Scientist: The target is the regulatory protein RecX from Actinomycetota: MSARTPAGRVLSEQPEDSPTAVDQAADPLAVAREIALRQLTVRARSRQELAKALARKGVPEATAEQVLDRLTEVGLIDDAAFARDWLAAGGRRQRSRRALMAELGEKGVDREIIQDAVAELDSDQDYAVARAYAERKAVSLARLEPQVRYRRLTGALARRGFPSSVVAQVAREVLADLDVLDGGELEV

The starting nanobody, numbered sequentially rather than by an antibody scheme, is: DVQLVESGGGLVQPGGSLRLSCAASGFTINSYTTGWFRQAPGKEREFIGAIFRGDVTPYYAVSEKGRFTISRDNSKNTLYLQMNSLRPEDTAVYYCAARDPSYSHSLYEGFAYWGQGTLVTVSS

Backbone model:
Amino acid sequence: MSARTPAGRVLSEQPEDSPTAVDQAADPLAVAREIALRQLTVRARSRQELAKALARKGVPEATAEQVLDRLTEVGLIDDAAFARDWLAAGGRRQRSRRALMAELGEKGVDREIIQDAVAELDSDQDYAVARAYAERKAVSLARLEPQVRYRRLTGALARRGFPSSVVAQVAREVLADLDVLDGGELEV
Amino acid sequence: DVQLVESGGGLVQPGGSLRLSCAASGFTINSYTTGWFRQAPGKEREFIGAIFRGDVTPYYAVSEKGRFTISRDNSKNTLYLQMNSLRPEDTAVYYCAARDPSYSHSLYEGFAYWGQGTLVTVSS
Repeated sequence: MSARTPAGRVLSEQPEDSPTAVDQAADPLAVAREIALRQLTVRARSRQELAKALARKGVPEATAEQVLDRLTEVGLIDDAAFARDWLAAGGRRQRSRRALMAELGEKGVDREIIQDAVAELDSDQDYAVARAYAERKAVSLARLEPQVRYRRLTGALARRGFPSSVVAQVAREVLADLDVLDGGELEV
Repeated sequence: DVQLVESGGGLVQPGGSLRLSCAASGFTINSYTTGWFRQAPGKEREFIGAIFRGDVTPYYAVSEKGRFTISRDNSKNTLYLQMNSLRPEDTAVYYCAARDPSYSHSLYEGFAYWGQGTLVTVSS
């Protein structure tokens, strides 16, 4: 229950305050807010996902919009952040960007918001994923000669489909970081 | 450097009351969503309630039964939890937490700044 339930919330006089009658006389916004917050305990949601949940529970549209506007104001609904987080999580599970974008559209996120989130994360995602893989791979390559390390690391990155510029940059940076650690040992 | 420090815990008899305080430093408390959690021995951490940034009305967990009141004093940069009619089942470590405003996560996952906790023991 997101709202306090002390007796002061109930405005009507009821014999022994029958539980059903008291609940029905309670603040409709408080009831709707609780439904929305319950959804948010599971995971972040788009505005439309919450609107559908409220509709399924019979919340009038005007009440639902008021609750959703308030939740947006306080930062619990943010479709742009939702899209960025959805794309980032899907990228960590190596799911295709196109599938993730379609899912966001199904969840009611505006197309322009989806496109902006993709543009923001695309280059960073490629670099971050490639670097994480390269750091792990470089541990197994630490005993090899420098030229062999570079060739093996760039080959491994290329086989995973990263762009050649990302492959070259990541390999150089990861192997240079090995040289900064005394003896060229990796920190993992 | 963001810091939250809880105080006011201790031993109390059933039916008693305690007021917990959470002093915030390194940030202005009304600019962040802040709230209370608790963790009883052997149980998962449980959300109690929060005051969201830009809001004055606390939100309480569904399981909250109206015995607890959350308030915020912006002039003292402090969040409070007033607990009344305490029961042995309320025995737990109580945590103050603040959300990182940079994220849109689930209700609980967005709380990134945590105090050390204060122990409340309700002895039957």

Where does it sit?

Colleague: On a mostly helical site. Its CDR2 loop covers RecX Leu37, Arg70, Val74 and Leu76, while CDR3 reaches RecX Leu40, Thr41, Arg43 and Ala81. All structures and outcomes here are predictions, with no affinity measurements behind them.

Scientist: Binder Phe52 touches RecX Leu37, Val74 and Leu76. What does Phe52 to Leu do?

Colleague: It scores far above the start and becomes the running best. Leucine keeps RecX Leu37 and Leu76, and binder Tyr59 and Tyr60 gain hydrogen bonds to RecX Arg38. The smaller side chain probably lets the loop settle better.

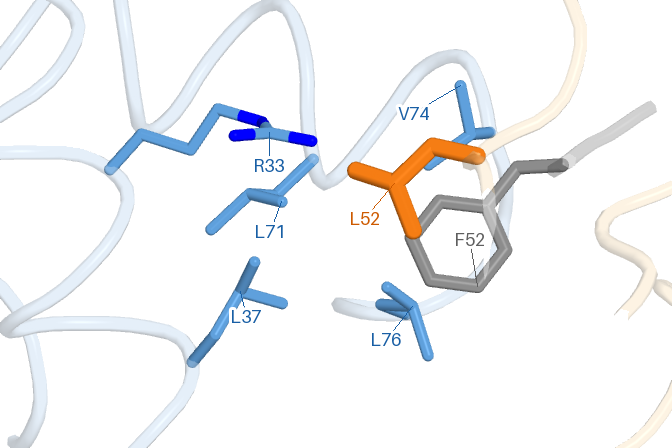
Phe52 to Leu, old side chain gray and new orange, with RecX Leu37, Val74 and Leu76 in blue. In every panel, a dashed line is a polar contact in that particular model; the text goes by what most predictions agree on, which may be fewer bonds.

Scientist: And Tyr59 to Asp with Leu107 to Val? The tyrosine lies across RecX Glu34, Leu37, Arg38 and Thr41, the leucine against Leu40, Thr41 and Leu76.

Colleague: This mutant scores far below the running best. No reliable pose emerges, but both shorter side chains may give up important packing.

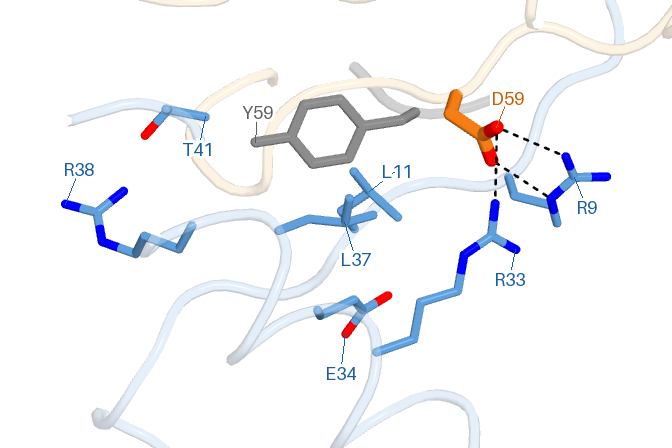
Tyr59 to Asp near RecX Glu34, Leu37 and Arg38.

Scientist: What about Leu52 to Glu with Pro101 to Leu? Only the leucine has steady contacts, with RecX Leu37 and Leu76.

Colleague: The pair is predicted to be very harmful, leaving the placement uncertain. Burying a charge among leucines is a plausible cause.

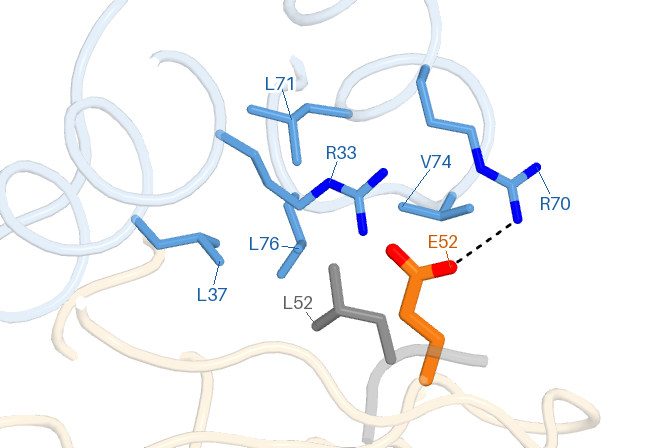
Leu52 to Glu beside RecX Leu37 and Leu76.

Scientist: Ser104 to Arg with His105 to Gly? Both old residues graze RecX Ala44, the serine also Asp78, Ala81 and Asp85.

Colleague: That scores above the running best, and both carry forward. Arg104 forms a salt bridge with RecX Asp78 and rests against Gly75 and Ala81. Glycine may ease the loop's repositioning, though their contributions cannot be separated.

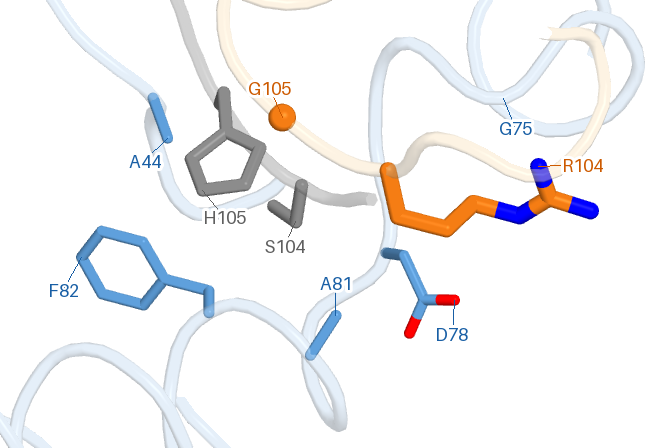
Ser104 to Arg and His105 to Gly near RecX Gly75 and Asp78.

Scientist: Suppose that bridging residue changes, Arg104 to Phe, alongside Gly54 to Asp, where glycine brushes RecX Arg70.

Colleague: Together they are predicted to be harmless, but are not kept. Phe104 spreads over RecX Ala44, Ile77, Asp78, Ala81 and Phe82. Binder Asp54's backbone bonds to RecX Arg70, while binder Asp55 loses its bridge there. Gains may offset losses.

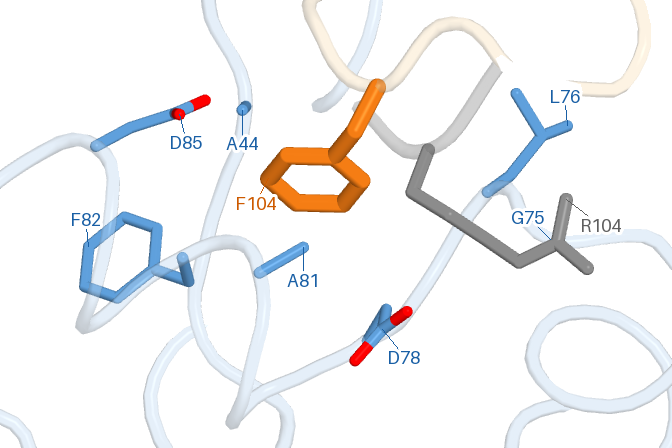
Arg104 to Phe by RecX Ala44, Asp78 and Phe82.

Scientist: Gly54 to Gln, beside RecX Arg70, with Tyr59 to Leu, where the ring spans RecX Glu34 to Thr41?

Colleague: It scores far below the running best. Gln54's backbone bonds to that arginine, but Leu59 reaches only RecX Leu37, which binder Leu52 loses. The ring's broad coverage probably matters.

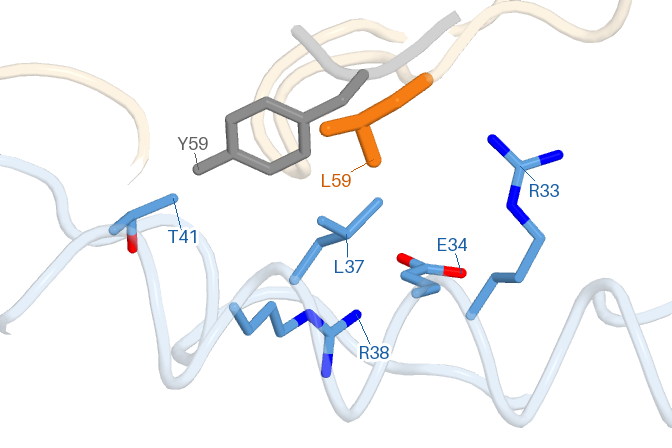
Tyr59 to Leu near RecX Glu34, Leu37 and Arg38.

Scientist: Gly54 to Ala, again by RecX Arg70, with Thr57 to Leu? The threonine's backbone bonds to RecX Arg33.

Colleague: These are predicted to be harmful. Leu57 keeps that bond and adds packing, but the binder moves and its Asp55 loses the bridge to RecX Arg70, perhaps without enough compensation.

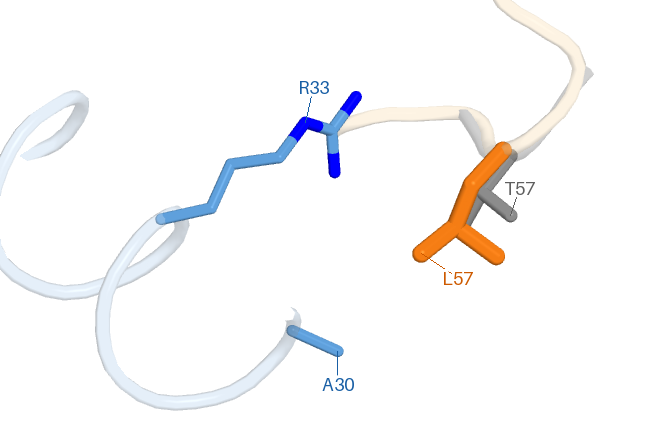
Thr57 to Leu near RecX Ala30 and Arg33, with the old binder overlaid on the new pose.

Scientist: Binder Asp55 pairs with RecX Arg33 and Arg70, and binder Tyr103 skims RecX Gly75. What of Asp55 to Met with Tyr103 to Gln?

Colleague: The mutant scores far below the running best and has no dependable pose. Removing the negative charge between two arginines is the likelier cause.

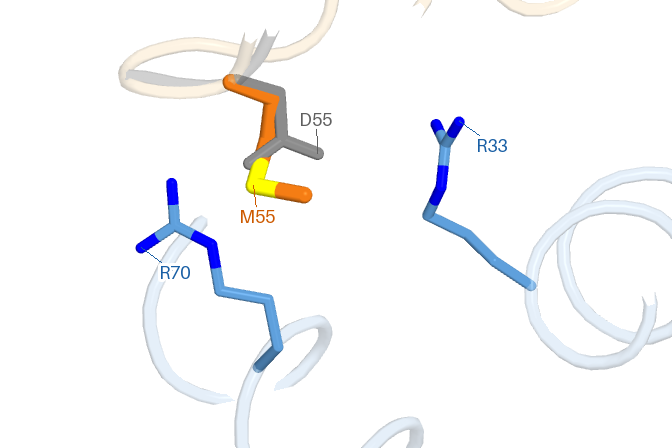
Asp55 to Met, overlaid on the earlier pose, with RecX Arg33 and Arg70.

Scientist: Arg104 to Lys with Gly105 to Met? The arginine bridges to RecX Asp78, and the glycine grazes Ala44, Gly75 and Leu76.

Colleague: That scores below the running best. Lysine keeps the packing but loses the bridge, and methionine makes only light contact. Positive charge alone seems insufficient, although losing glycine may also cost something.

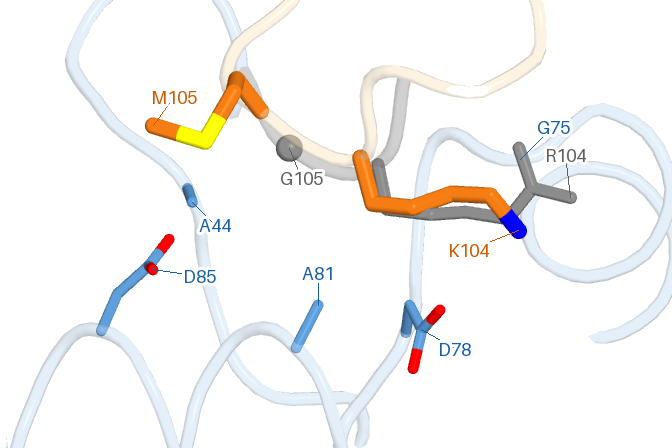
Arg104 to Lys and Gly105 to Met near RecX Ala44 and Asp78.

Scientist: Tyr32 to Arg with Tyr108 to Leu? The first has no steady contact, and the second leans on RecX Thr41.

Colleague: They are predicted to be helpful, and both join the running best. Arg32 still lacks a steady partner, while Leu108 keeps RecX Thr41 and binder Tyr59 slips off it. These contacts do not explain the gain.

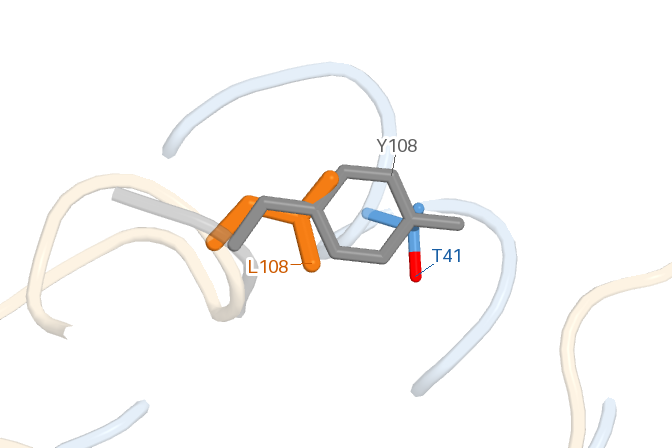
Tyr108 to Leu beside RecX Thr41.

Scientist: Tyr59 to Phe with Gly105 to Pro? They now hydrogen-bond to the backbones of RecX Arg38 and Gly75, respectively.

Colleague: This scores below the running best. Phe59 keeps the packing without the bond, Pro105 bonds to RecX Ala44 instead, and binder Arg104 loses its salt bridge. Either the missing hydroxyl or a reshaped CDR3 could be responsible.

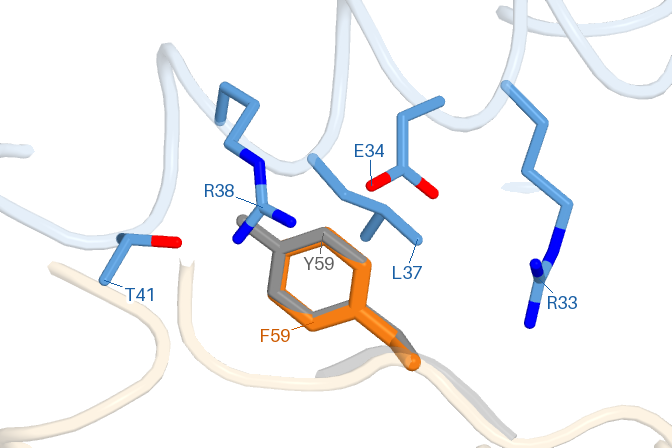
Tyr59 to Phe by RecX Glu34, Leu37 and Arg38.

Scientist: And Leu52 to Tyr alone, at the contact with RecX Leu37 and Leu76?

Colleague: It is predicted to be very harmful, with no convincing placement. As with phenylalanine, the ring is probably too bulky.

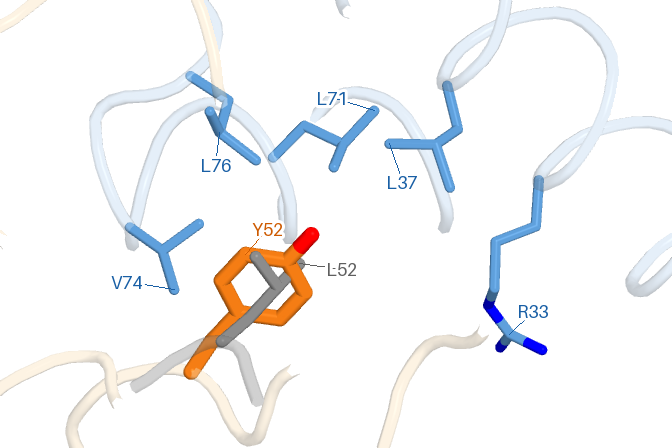
Leu52 to Tyr among RecX Leu37, Val74 and Leu76.

Scientist: Leu52 to Met with Leu107 to Asn? Both leucines touch RecX Leu76, and the second bonds backbone to backbone with RecX Leu40.

Colleague: The pair scores far below the running best. Met52 holds only RecX Leu76, Asn107 loses both partners, and several CDR2 contacts disappear. A polar residue at 107 may unseat the hydrophobic interface.

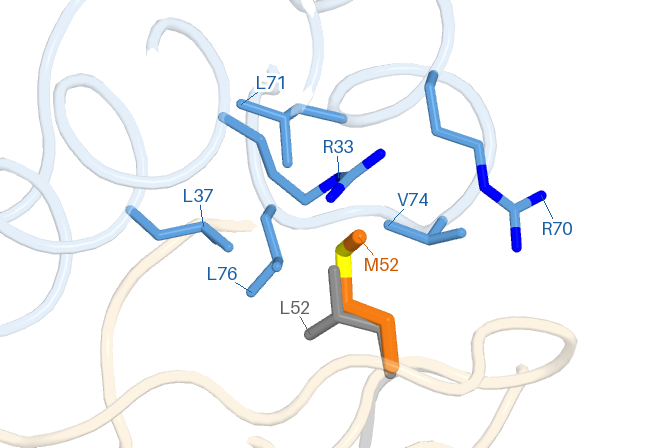
Leu52 to Met near RecX Leu37 and Leu76.

Scientist: Asp55 to Tyr, at the bridges to RecX Arg33 and Arg70, with Leu107 to Val, at RecX Leu40 and Leu76?

Colleague: That is predicted to be very harmful, and the pose is unresolved. Lost charge pairing, shorter hydrophobic reach or both could explain it.

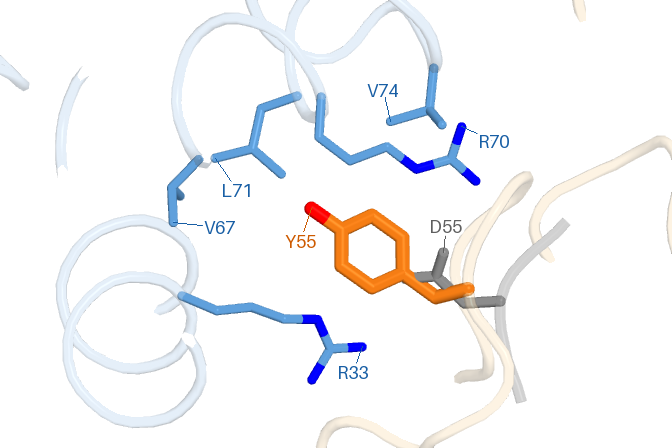
Asp55 to Tyr, overlaid on the earlier pose, near RecX Arg33 and Arg70.

Scientist: How does Leu52 to Ser fare against RecX Leu37 and Leu76?

Colleague: It scores far below the running best, without a trustworthy pose. Serine is probably too small and polar to cover those leucines.

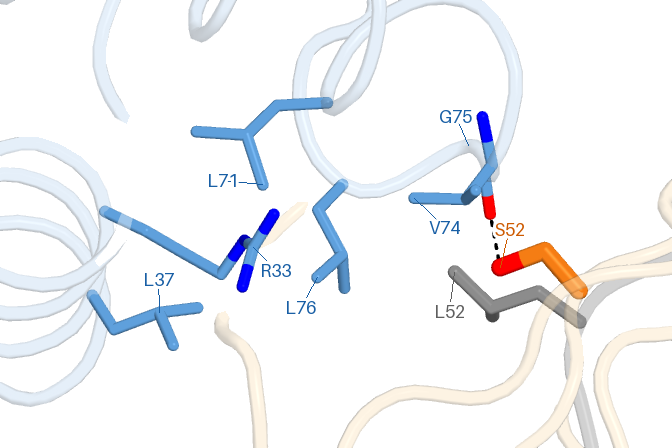
Leu52 to Ser beside RecX Leu37 and Leu76.

Scientist: Arg99 to Met? The arginine just brushes RecX Gly75 and Leu76.

Colleague: It scores about level, so the running best stands. Methionine sits more firmly against RecX Leu76, apparently to little benefit.

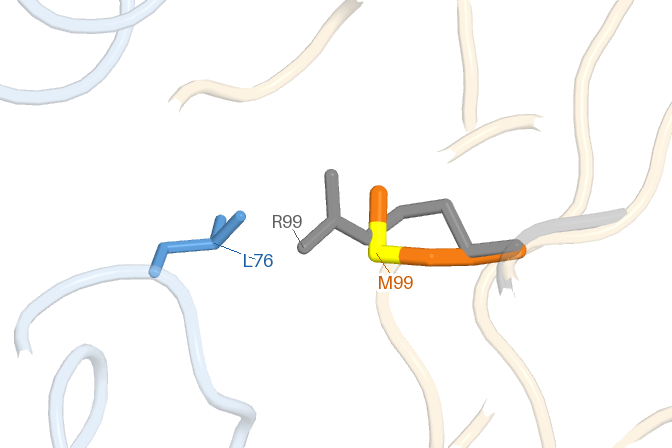
Arg99 to Met by RecX Leu76, with the old binder overlaid on the new pose.

Scientist: Tyr59 to Gln, where the ring covers RecX Glu34, Leu37 and Arg38?

Colleague: This mutation is predicted to be very harmful. Glutamine touches RecX Arg33 and Leu37, and the hydrogen bonds from binder positions 57 and 59 vanish. A flexible amide seems a poor substitute for the flat ring.

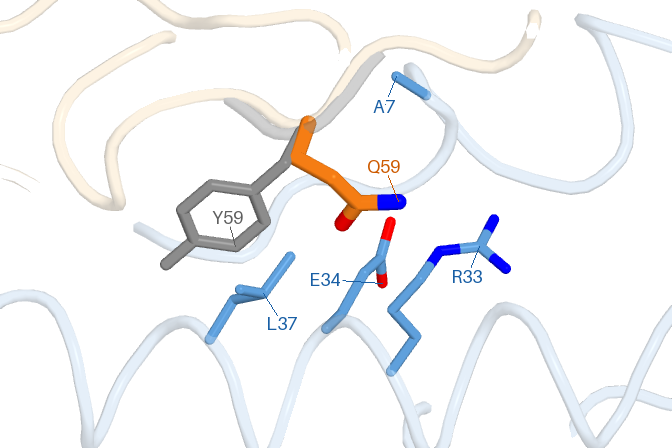
Tyr59 to Gln near RecX Arg33 and Leu37, with the old binder overlaid on the new pose.

Scientist: Arg104 to Tyr with Ser106 to Arg? The arginine pairs with RecX Asp78, and the serine meets Arg43 and Ala44.

Colleague: It scores far below the running best. Tyr104 bonds to RecX Asp85, and binder Arg106 to the backbones of RecX Thr41 and Val42. These new bonds may pull the binder out of place, since those to RecX Arg33 and Gly75 are lost, along with the Asp78 bridge.

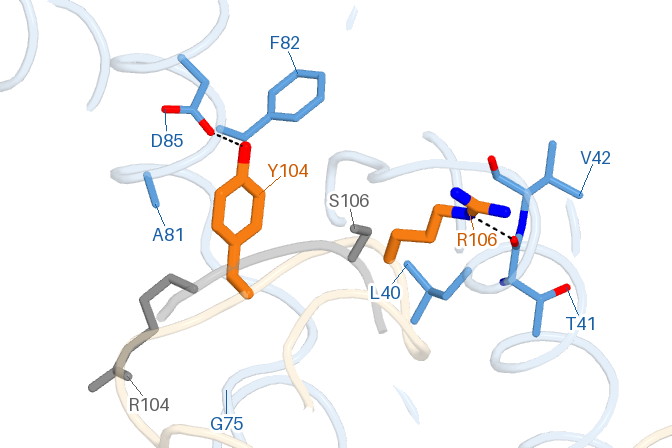
Arg104 to Tyr and Ser106 to Arg near RecX Thr41, Val42 and Asp85.

Scientist: Which design is best overall?

Colleague: The one combining Tyr32 to Arg, Phe52 to Leu, Ser104 to Arg, His105 to Gly and Tyr108 to Leu. It scores far above the start, with a confidently predicted interface: DVQLVESGGGLVQPGGSLRLSCAASGFTINSRTTGWFRQAPGKEREFIGAILRGDVTPYYAVSEKGRFTISRDNSKNTLYLQMNSLRPEDTAVYYCAARDPSYRGSLLEGFAYWGQGTLVTVSS

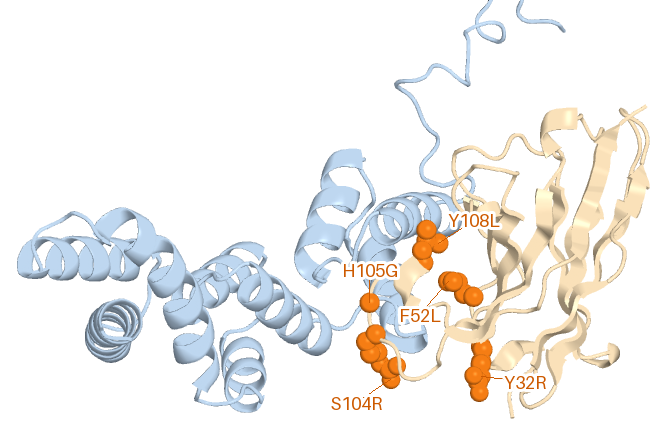
The final complex, with RecX pale blue, the binder pale orange and its changed side chains as orange spheres.

Scientist: So what does this target want from a binder?

Colleague: The predictions most clearly favor a medium-sized aliphatic leucine at 52, against RecX Leu37 and Leu76, and tyrosine at 59, along the helix bearing RecX Arg38. On evidence from paired mutations, they also favor aspartate at 55 between RecX Arg33 and Arg70, leucine at 107 against RecX Leu76, and arginine at 104 facing RecX Asp78, followed by small residues at 105 and 106. Binder Arg32 and Leu108 help as a pair, for unclear reasons.

They disfavor aromatic or polar side chains at 52, removing the ring at 59 and, less certainly, neutralizing 55 or making 107 shorter or polar. Extra contacts are no guarantee of better predicted binding when they displace existing ones.